Mutating a nanobody against mitochondrial rRNA methyltransferase 2

The target is mitochondrial rRNA methyltransferase 2 from Neoptera, possibly a single domain of it. The site is mostly helical, with hydrophobic side chains among charged and polar ones.

Target sequence: MQLRSLPVLILSAINFSTSEVMCKINPKNAKGGSSNNWLRRHLNDPYVELAKNKNYRCRSAFKLLEIDSKLKLFQPGQCVVDCGAAPGSWSQVAVSKTNANGKNENLPKGKVISIDKLQIHPIEGAIILGNLDFTAPEAMVKLTEALDNKQTDIVLSDMAPNSSGIKSMDHDRIMALAFDALRFALQVTKIGGSLVIKIWDGSDTQELFKNMQKHYKIVRRFKPKASHQDSSELFLVAKEFKGP

Starting nanobody: EVQLVESGGGLVQPGGSLRLSCAASGRYFSQFNVAWYRQAPGKGRELVAGITYDGSIEYADSVKGRFTISRDNAKNTLYLQMNSLRPEDTAVYYCAAGPGLGGFFGGGGEKGYDYWGQGTLVTVSS

Predicted starting complex, target first:
Amino acid sequence: MQLRSLPVLILSAINFSTSEVMCKINPKNAKGGSSNNWLRRHLNDPYVELAKNKNYRCRSAFKLLEIDSKLKLFQPGQCVVDCGAAPGSWSQVAVSKTNANGKNENLPKGKVISIDKLQIHPIEGAIILGNLDFTAPEAMVKLTEALDNKQTDIVLSDMAPNSSGIKSMDHDRIMALAFDALRFALQVTKIGGSLVIKIWDGSDTQELFKNMQKHYKIVRRFKPKASHQDSSELFLVAKEFKGP
Amino acid sequence: EVQLVESGGGLVQPGGSLRLSCAASGRYFSQFNVAWYRQAPGKGRELVAGITYDGSIEYADSVKGRFTISRDNAKNTLYLQMNSLRPEDTAVYYCAAGPGLGGFFGGGGEKGYDYWGQGTLVTVSS
């Protein structure tokens, strides 16, 4: 039963080594130790194996699960927008936590809208806006239509650029994506709502953090255990939206 | 924290010109919507001109054709070129910035801008 709609998704999550598009593997050229070490770490990553066992599309789902466990993001019935959703593992978590597929008839049914410039394979309970650049003007029209002109409880952004290999450029690119998500959240979020943004930590993280504090009562830095600990990956988690 | 510092104010005769500058600190000025406000003695603060982060520009009716707003993201600077100045343009001019929609572009008005400068005085007097 579960395998008919999910087997492709399960196989994609299970067969990580043949589906590098699903989780954006970008090993550097054969630079001896560092490229081989990165690949070796990834192949032996316990979160990749756990994602297969839990039918998640990729291991990034566990980052969001940790955030929700510690900071209590999700409730049934909530409306969630997942920016940069492909391959869809954060959307899978959001659908489950908000009851967006309606499978628990005793709880309110949520809504999950998933958007990415890449294709997103269907997720039961999610509105899929694949092949659509979140930053393009037509994306806002489609997002507003999918929201039925209503406000959202949670905005999620796990967006990151493809690595150029130039750290300053990559940092500036991810920060621009973070501001895109923040501008969207300021326009559409209910009072009391939440925002989760991925960044790569640096000396200028404080600037974004302080700006978020002007609009949210609670803002936290969070480094999931599922993140590679030698990376600068960091999540800014804002709760209790005060208004634009 | 982002800081905004206005300069270029001063005393000028009616019909004269001034150029105001607003220098912004921080790395992400290019991500902000920005605006000029002014407050005349005894009056409330009013919106003069605004630019969004992606380049849309609007002006108050009272300054259209006389004032030109511009920005230089490489220098983190917002400008206001003021020509054909009138006594009613006398005010303290404030620079405002933030990622949210404010002023002409959103329902937040002044509250849509997170950062504000200290102001620079412009006096237009015979």

All structures and binding outcomes here are computed predictions, not measurements. Numbering runs sequentially along each chain, without an antibody scheme. Each step mutates the incumbent, the best nanobody so far.

Step 1 combines Y28F, L101R and Y115W. In CDR1, Tyr28 lies against target Met175, Phe179 and Glu207 and hydrogen-bonds to Asp204. In CDR3, Leu101 touches target Gln187, while Tyr115 hydrogen-bonds to target Asn211 and rests on Lys214. The variant is predicted to be a far weaker binder. It has no reliable placement, and no single mutation can be blamed.

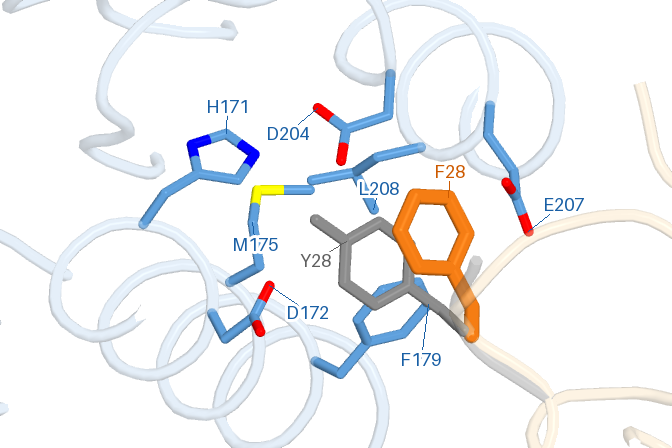
Y28F overlaid on the earlier pose near target Met175, Phe179 and Asp204, with the old side chain gray, the new orange and target residues blue. Only one of the repeated predictions is pictured each time, with dashes for its possible hydrogen bonds; the discussion ignores those that don't recur across predictions.

Step 2 makes Q31E, L101H and Y115D, changing the same CDR3 pair plus CDR1's Gln31, which touches target Ala176 and Phe179 and hydrogen-bonds to Arg183. Predicted binding is severely impaired. No dependable complex emerges to separate the effects.

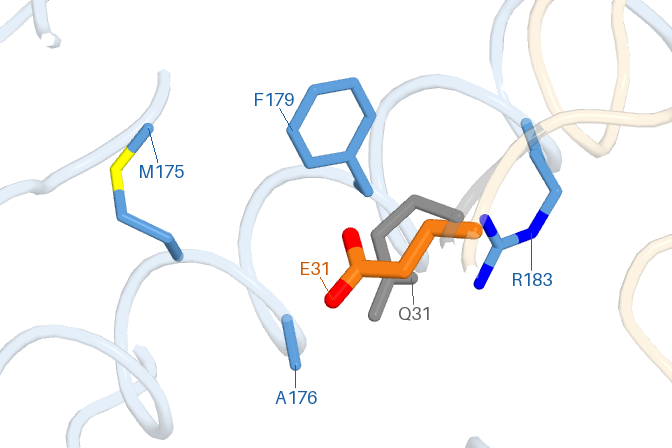
Q31E overlaid on the earlier pose near target Phe179 and Arg183.

Step 3, Y53T, replaces a CDR2 ring that leans on target Arg183. Computed affinity falls steeply. The pose is uncertain, but threonine may be too short to cover the arginine.

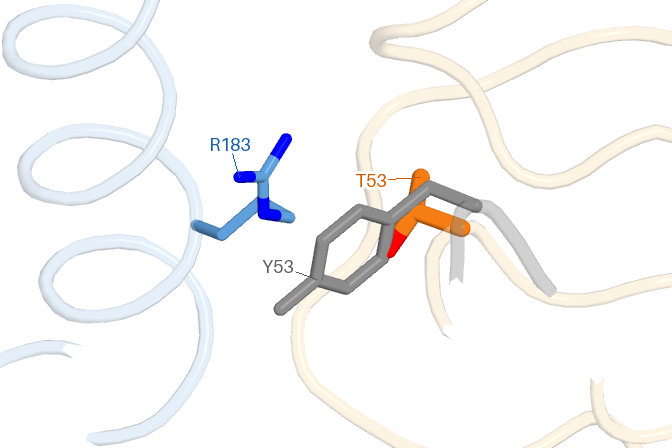
Y53T overlaid on the earlier pose beside target Arg183.

Step 4 is R27K. In CDR1, Arg27 forms salt bridges with target Asp172 and Asp204 and a backbone hydrogen bond to Glu207. The variant is modelled as a much weaker binder. Keeping the charge is evidently insufficient, and without a credible pose the cause stays open.

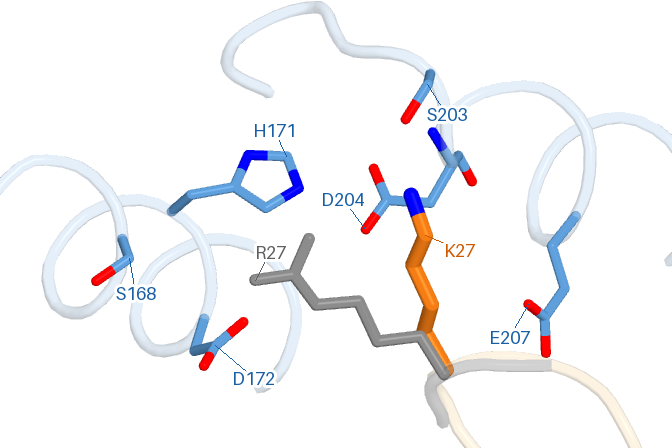
R27K overlaid on the earlier pose near target Asp172 and Asp204.

Step 5, Y115M, removes the tyrosine contacting target Asn211 and Lys214. Binding is predicted to be greatly impaired. No clear pose results, though losing the ring and hydroxyl is a plausible cause.

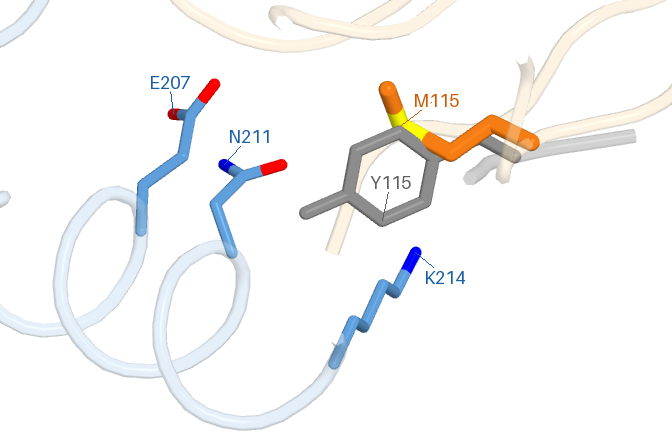
Y115M beside target Asn211 and Lys214.

Step 6 joins Y28N, G100P and D114G. Besides Tyr28, it changes CDR3's Gly100, which grazes target Leu186, and Asp114, which hydrogen-bonds to target Asn211 and His215. Expected affinity is sharply reduced. The placement is unreliable; lost contacts or an altered loop shape could contribute.

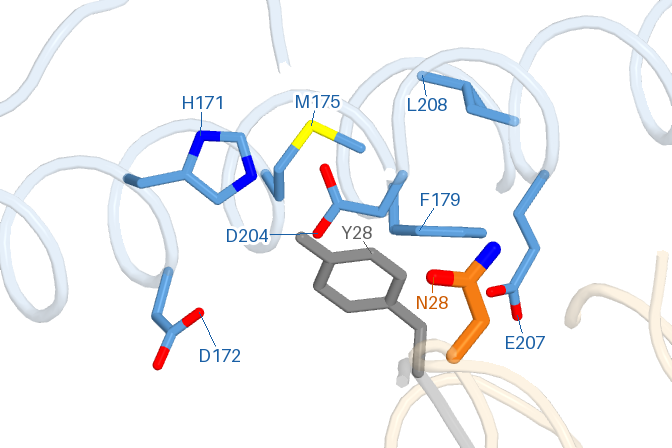
Y28N overlaid on the earlier pose near target Met175, Phe179 and Asp204.

Step 7, L101I, changes the leucine resting on target Gln187. The result is a far weaker predicted binder, with no trustworthy pose. Branching closer to the backbone may suit this loop poorly.

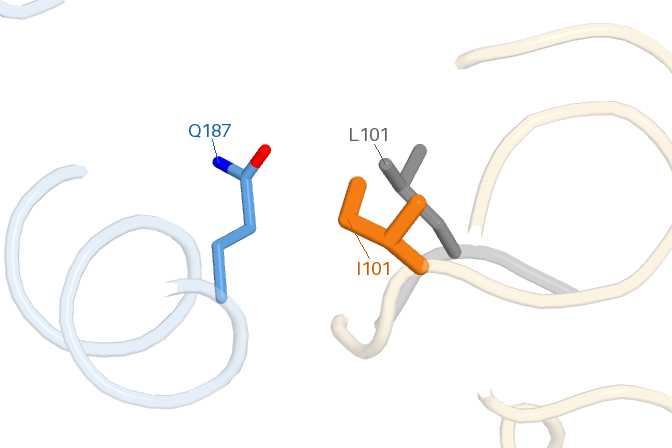
L101I beside target Gln187.

Step 8 tests Y115W alone, at the contact with target Asn211 and Lys214. Modelled binding is heavily impaired, and the geometry is unresolved. Since neither methionine nor a larger aromatic substitutes, tyrosine's particular shape and hydroxyl probably matter.

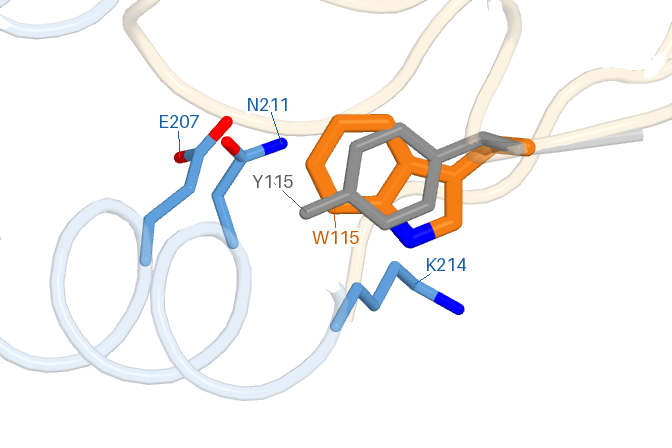
Y115W beside target Asn211 and Lys214.

Step 9, F32Y, adds a hydroxyl to a CDR1 ring lying against target Phe179. Predicted affinity improves greatly, and the variant becomes the incumbent. Tyr32 keeps that contact and hydrogen-bonds to target Glu207 and Asn211, probably anchoring the loop where hydrophobic surface meets polar. Elsewhere, binder Pro99 gains contact with target Leu186, while binder Asp114 loses its bond to Asn211.

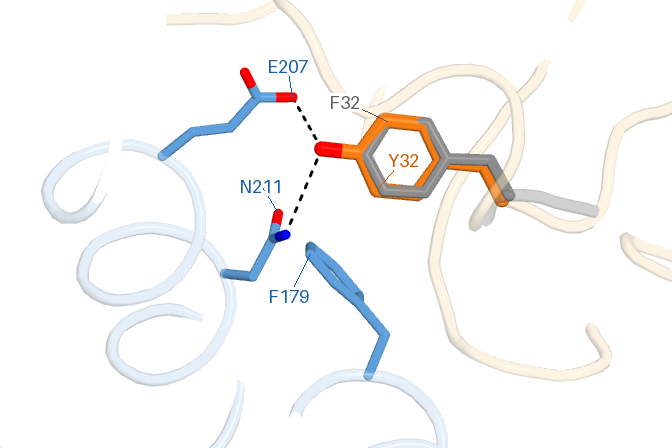
F32Y among target Phe179, Glu207 and Asn211.

Step 10 tests Y28F alone, on a tyrosine that now hydrogen-bonds to target His171 and Asp204. This is a stronger predicted binder and is carried forward. Phe28 gives up those bonds but stays against target Met175, Phe179, Asp204 and Glu207. The ring seems to be what counts; a hydroxyl's bonds do not always repay the cost of shedding water.

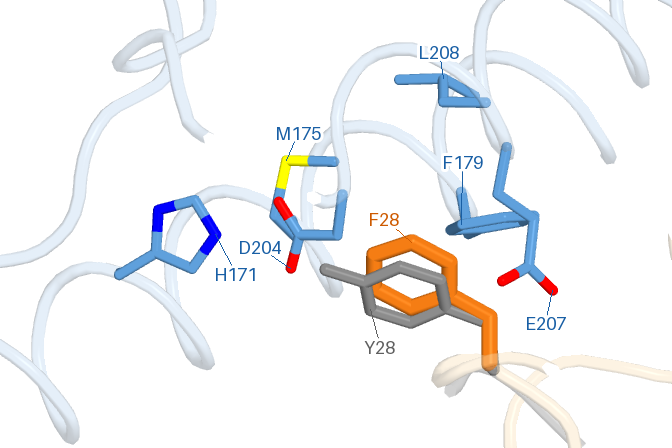
Y28F near target His171, Met175, Phe179 and Asp204.

Step 11 combines F28K, Q31Y and Y32T. All three outgoing residues touch target Phe179, and Gln31 and Tyr32 also supply hydrogen bonds. Computed binding is badly impaired, with no settled pose. Stripping the rings from positions 28 and 32 is a plausible cause, though no mutation is isolated.

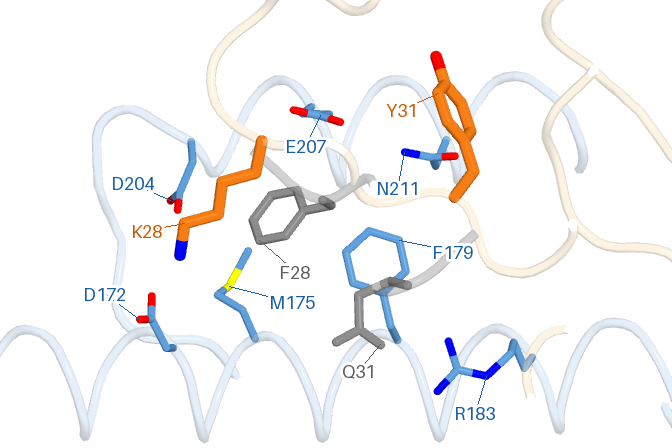
Q31Y and F28K overlaid on the earlier pose near target Met175, Phe179 and Arg183.

Step 12 makes F28Y, D54R and P99L. Phe28 sits against target Met175 and Phe179, CDR2's Asp54 has no consistent partner, and CDR3's Pro99 touches target Leu182, Leu186 and Asn211. Predicted affinity improves, and all three mutations enter the incumbent. Tyr28 regains its bonds to target His171 and Asp204, Arg54 hydrogen-bonds to the backbone of target Thr135, and Leu99 lies against target Phe179, Leu182, Arg183 and Asn211. Binder Arg27 regains a salt bridge to target Asp172, while binder Tyr32 loses contact with Phe179. Since step 10 favored phenylalanine, the gain probably comes from Arg54's reach, Leu99's hydrophobic bulk or both, but neither is tested alone.

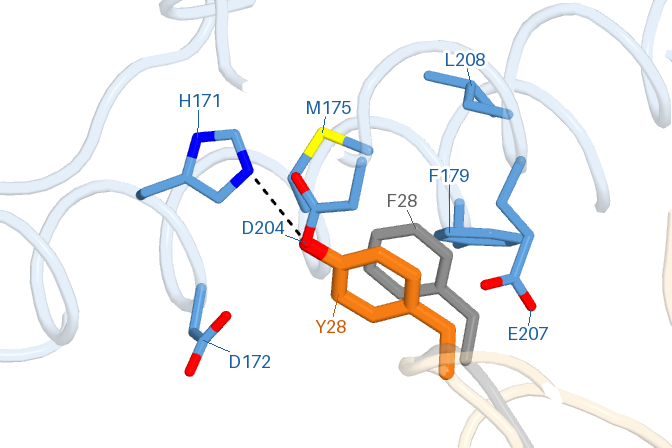
F28Y near target His171, Met175, Phe179 and Asp204.

Step 13, R27N, replaces the arginine paired with target Asp172 and Asp204. The variant is predicted to bind about equally well, and the incumbent stays. Asn27 keeps only the backbone bond to target Glu207, so the salt bridges appear dispensable here. The contacts do not explain why lysine fares so differently in step 4, although the earlier design may simply tolerate less change.

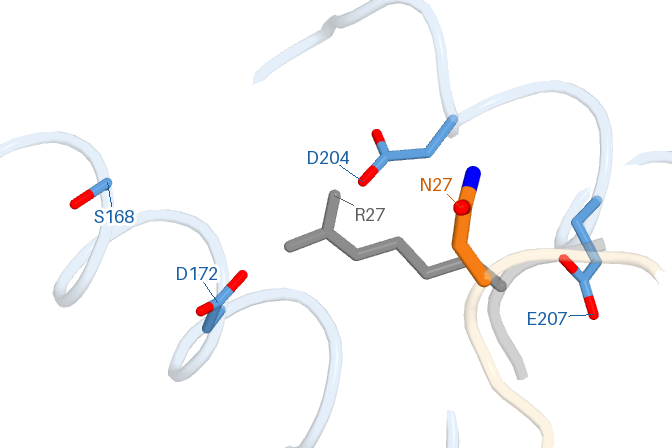
R27N near target Asp172, Asp204 and Glu207.

Step 14, Q31K, changes the glutamine that touches target Phe179 and hydrogen-bonds to Arg183. Predicted binding is impaired. Lys31 gains a salt bridge to target Asp180 but loses the side-chain bond to Arg183 and puts a positive charge beside it. Binder Leu99 also loses contact with that arginine. These costs likely outweigh the new pairing.

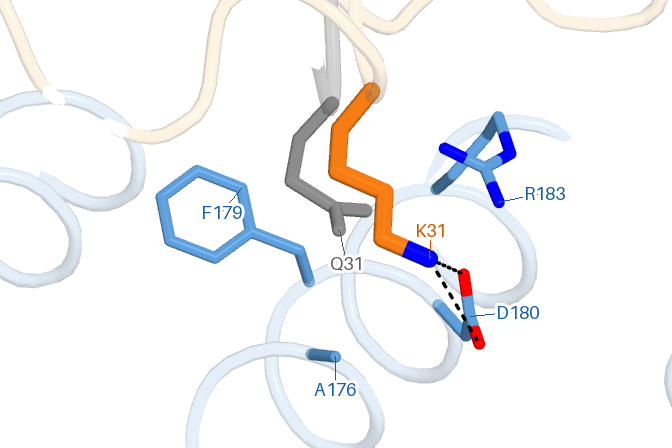
Q31K near target Phe179, Asp180 and Arg183.

Step 15 combines Y32I, G100I and Y115E. Both tyrosines hydrogen-bond to target Asn211, Tyr32 also to Glu207, and Gly100 brushes target Leu186. Modelled affinity drops sharply. Ile100 reaches target Leu186 and Pro244, and Glu115 forms a salt bridge with target Lys214, but Ile32 makes no lasting contact and binder Leu101 leaves Gln187. The additions apparently cannot replace the tyrosines' hydrogen bonds.

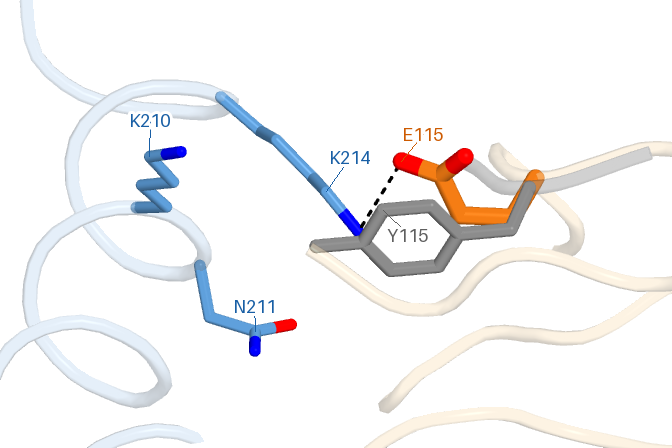
Y115E near target Lys210, Asn211 and Lys214.

Step 16, D114Y, replaces an aspartate that rests on target Lys214 and hydrogen-bonds to His215. The variant is a weaker predicted binder. Tyr114 touches both and bonds to the backbone of target Pro244, but the His215 bond disappears, as does binder Leu99's contact with Arg183. A small acid may better suit this spot beside a lysine.

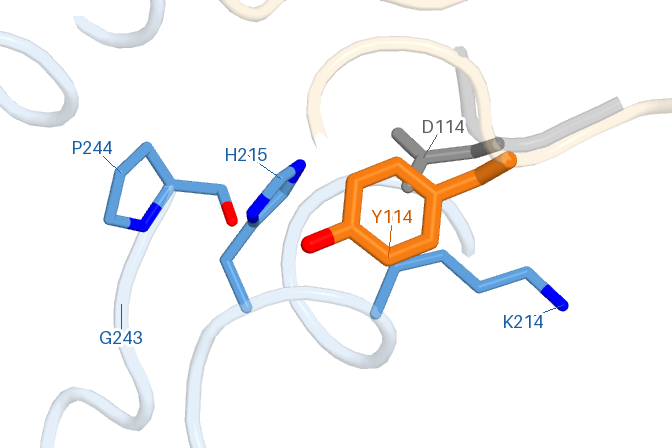
D114Y near target Lys214, His215 and Pro244.

The best design overall is the incumbent from step 12, predicted to bind far better than the start, with a confidently modelled interface. It carries F32Y, D54R and P99L, with position 28 back to tyrosine.

Final nanobody: EVQLVESGGGLVQPGGSLRLSCAASGRYFSQYNVAWYRQAPGKGRELVAGITYRGSIEYADSVKGRFTISRDNAKNTLYLQMNSLRPEDTAVYYCAAGLGLGGFFGGGGEKGYDYWGQGTLVTVSS

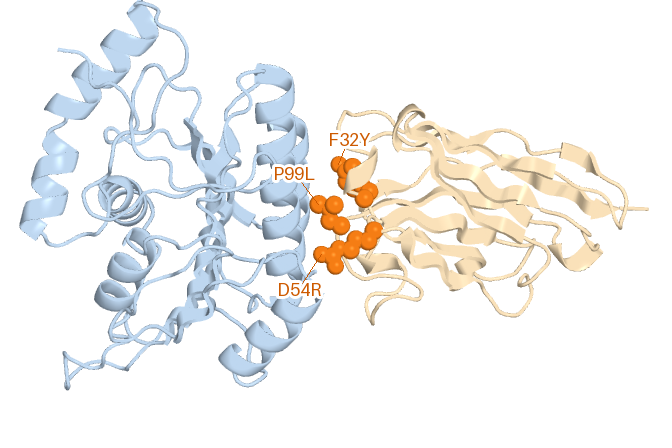
The final complex, with the target pale blue, the binder pale orange and side chains differing from the start as orange spheres.

The predictions favor a binder that covers the hydrophobic patch of target Met175, Phe179 and Leu182 and hydrogen-bonds around its edge. The clearest preference is for tyrosine at binder position 32, reaching target Glu207 and Asn211. Position 28 suits an aromatic ring, with phenylalanine ahead in the only direct comparison. Leu99 and Arg54 are favored as part of a combination.

The predictions also favor keeping binder Gln31 and Tyr53 against target Arg183, Leu101 against Gln187, Asp114 against His215, and Tyr115 against Asn211 and Lys214. Position 27 accepts asparagine in the final design. They disfavor lysine at 31 and tyrosine at 114 and, at least in the starting design, even conservative swaps such as R27K, L101I and Y115W. Trading established hydrogen bonds for new salt bridges or extra bulk tends to lower predicted binding at this site.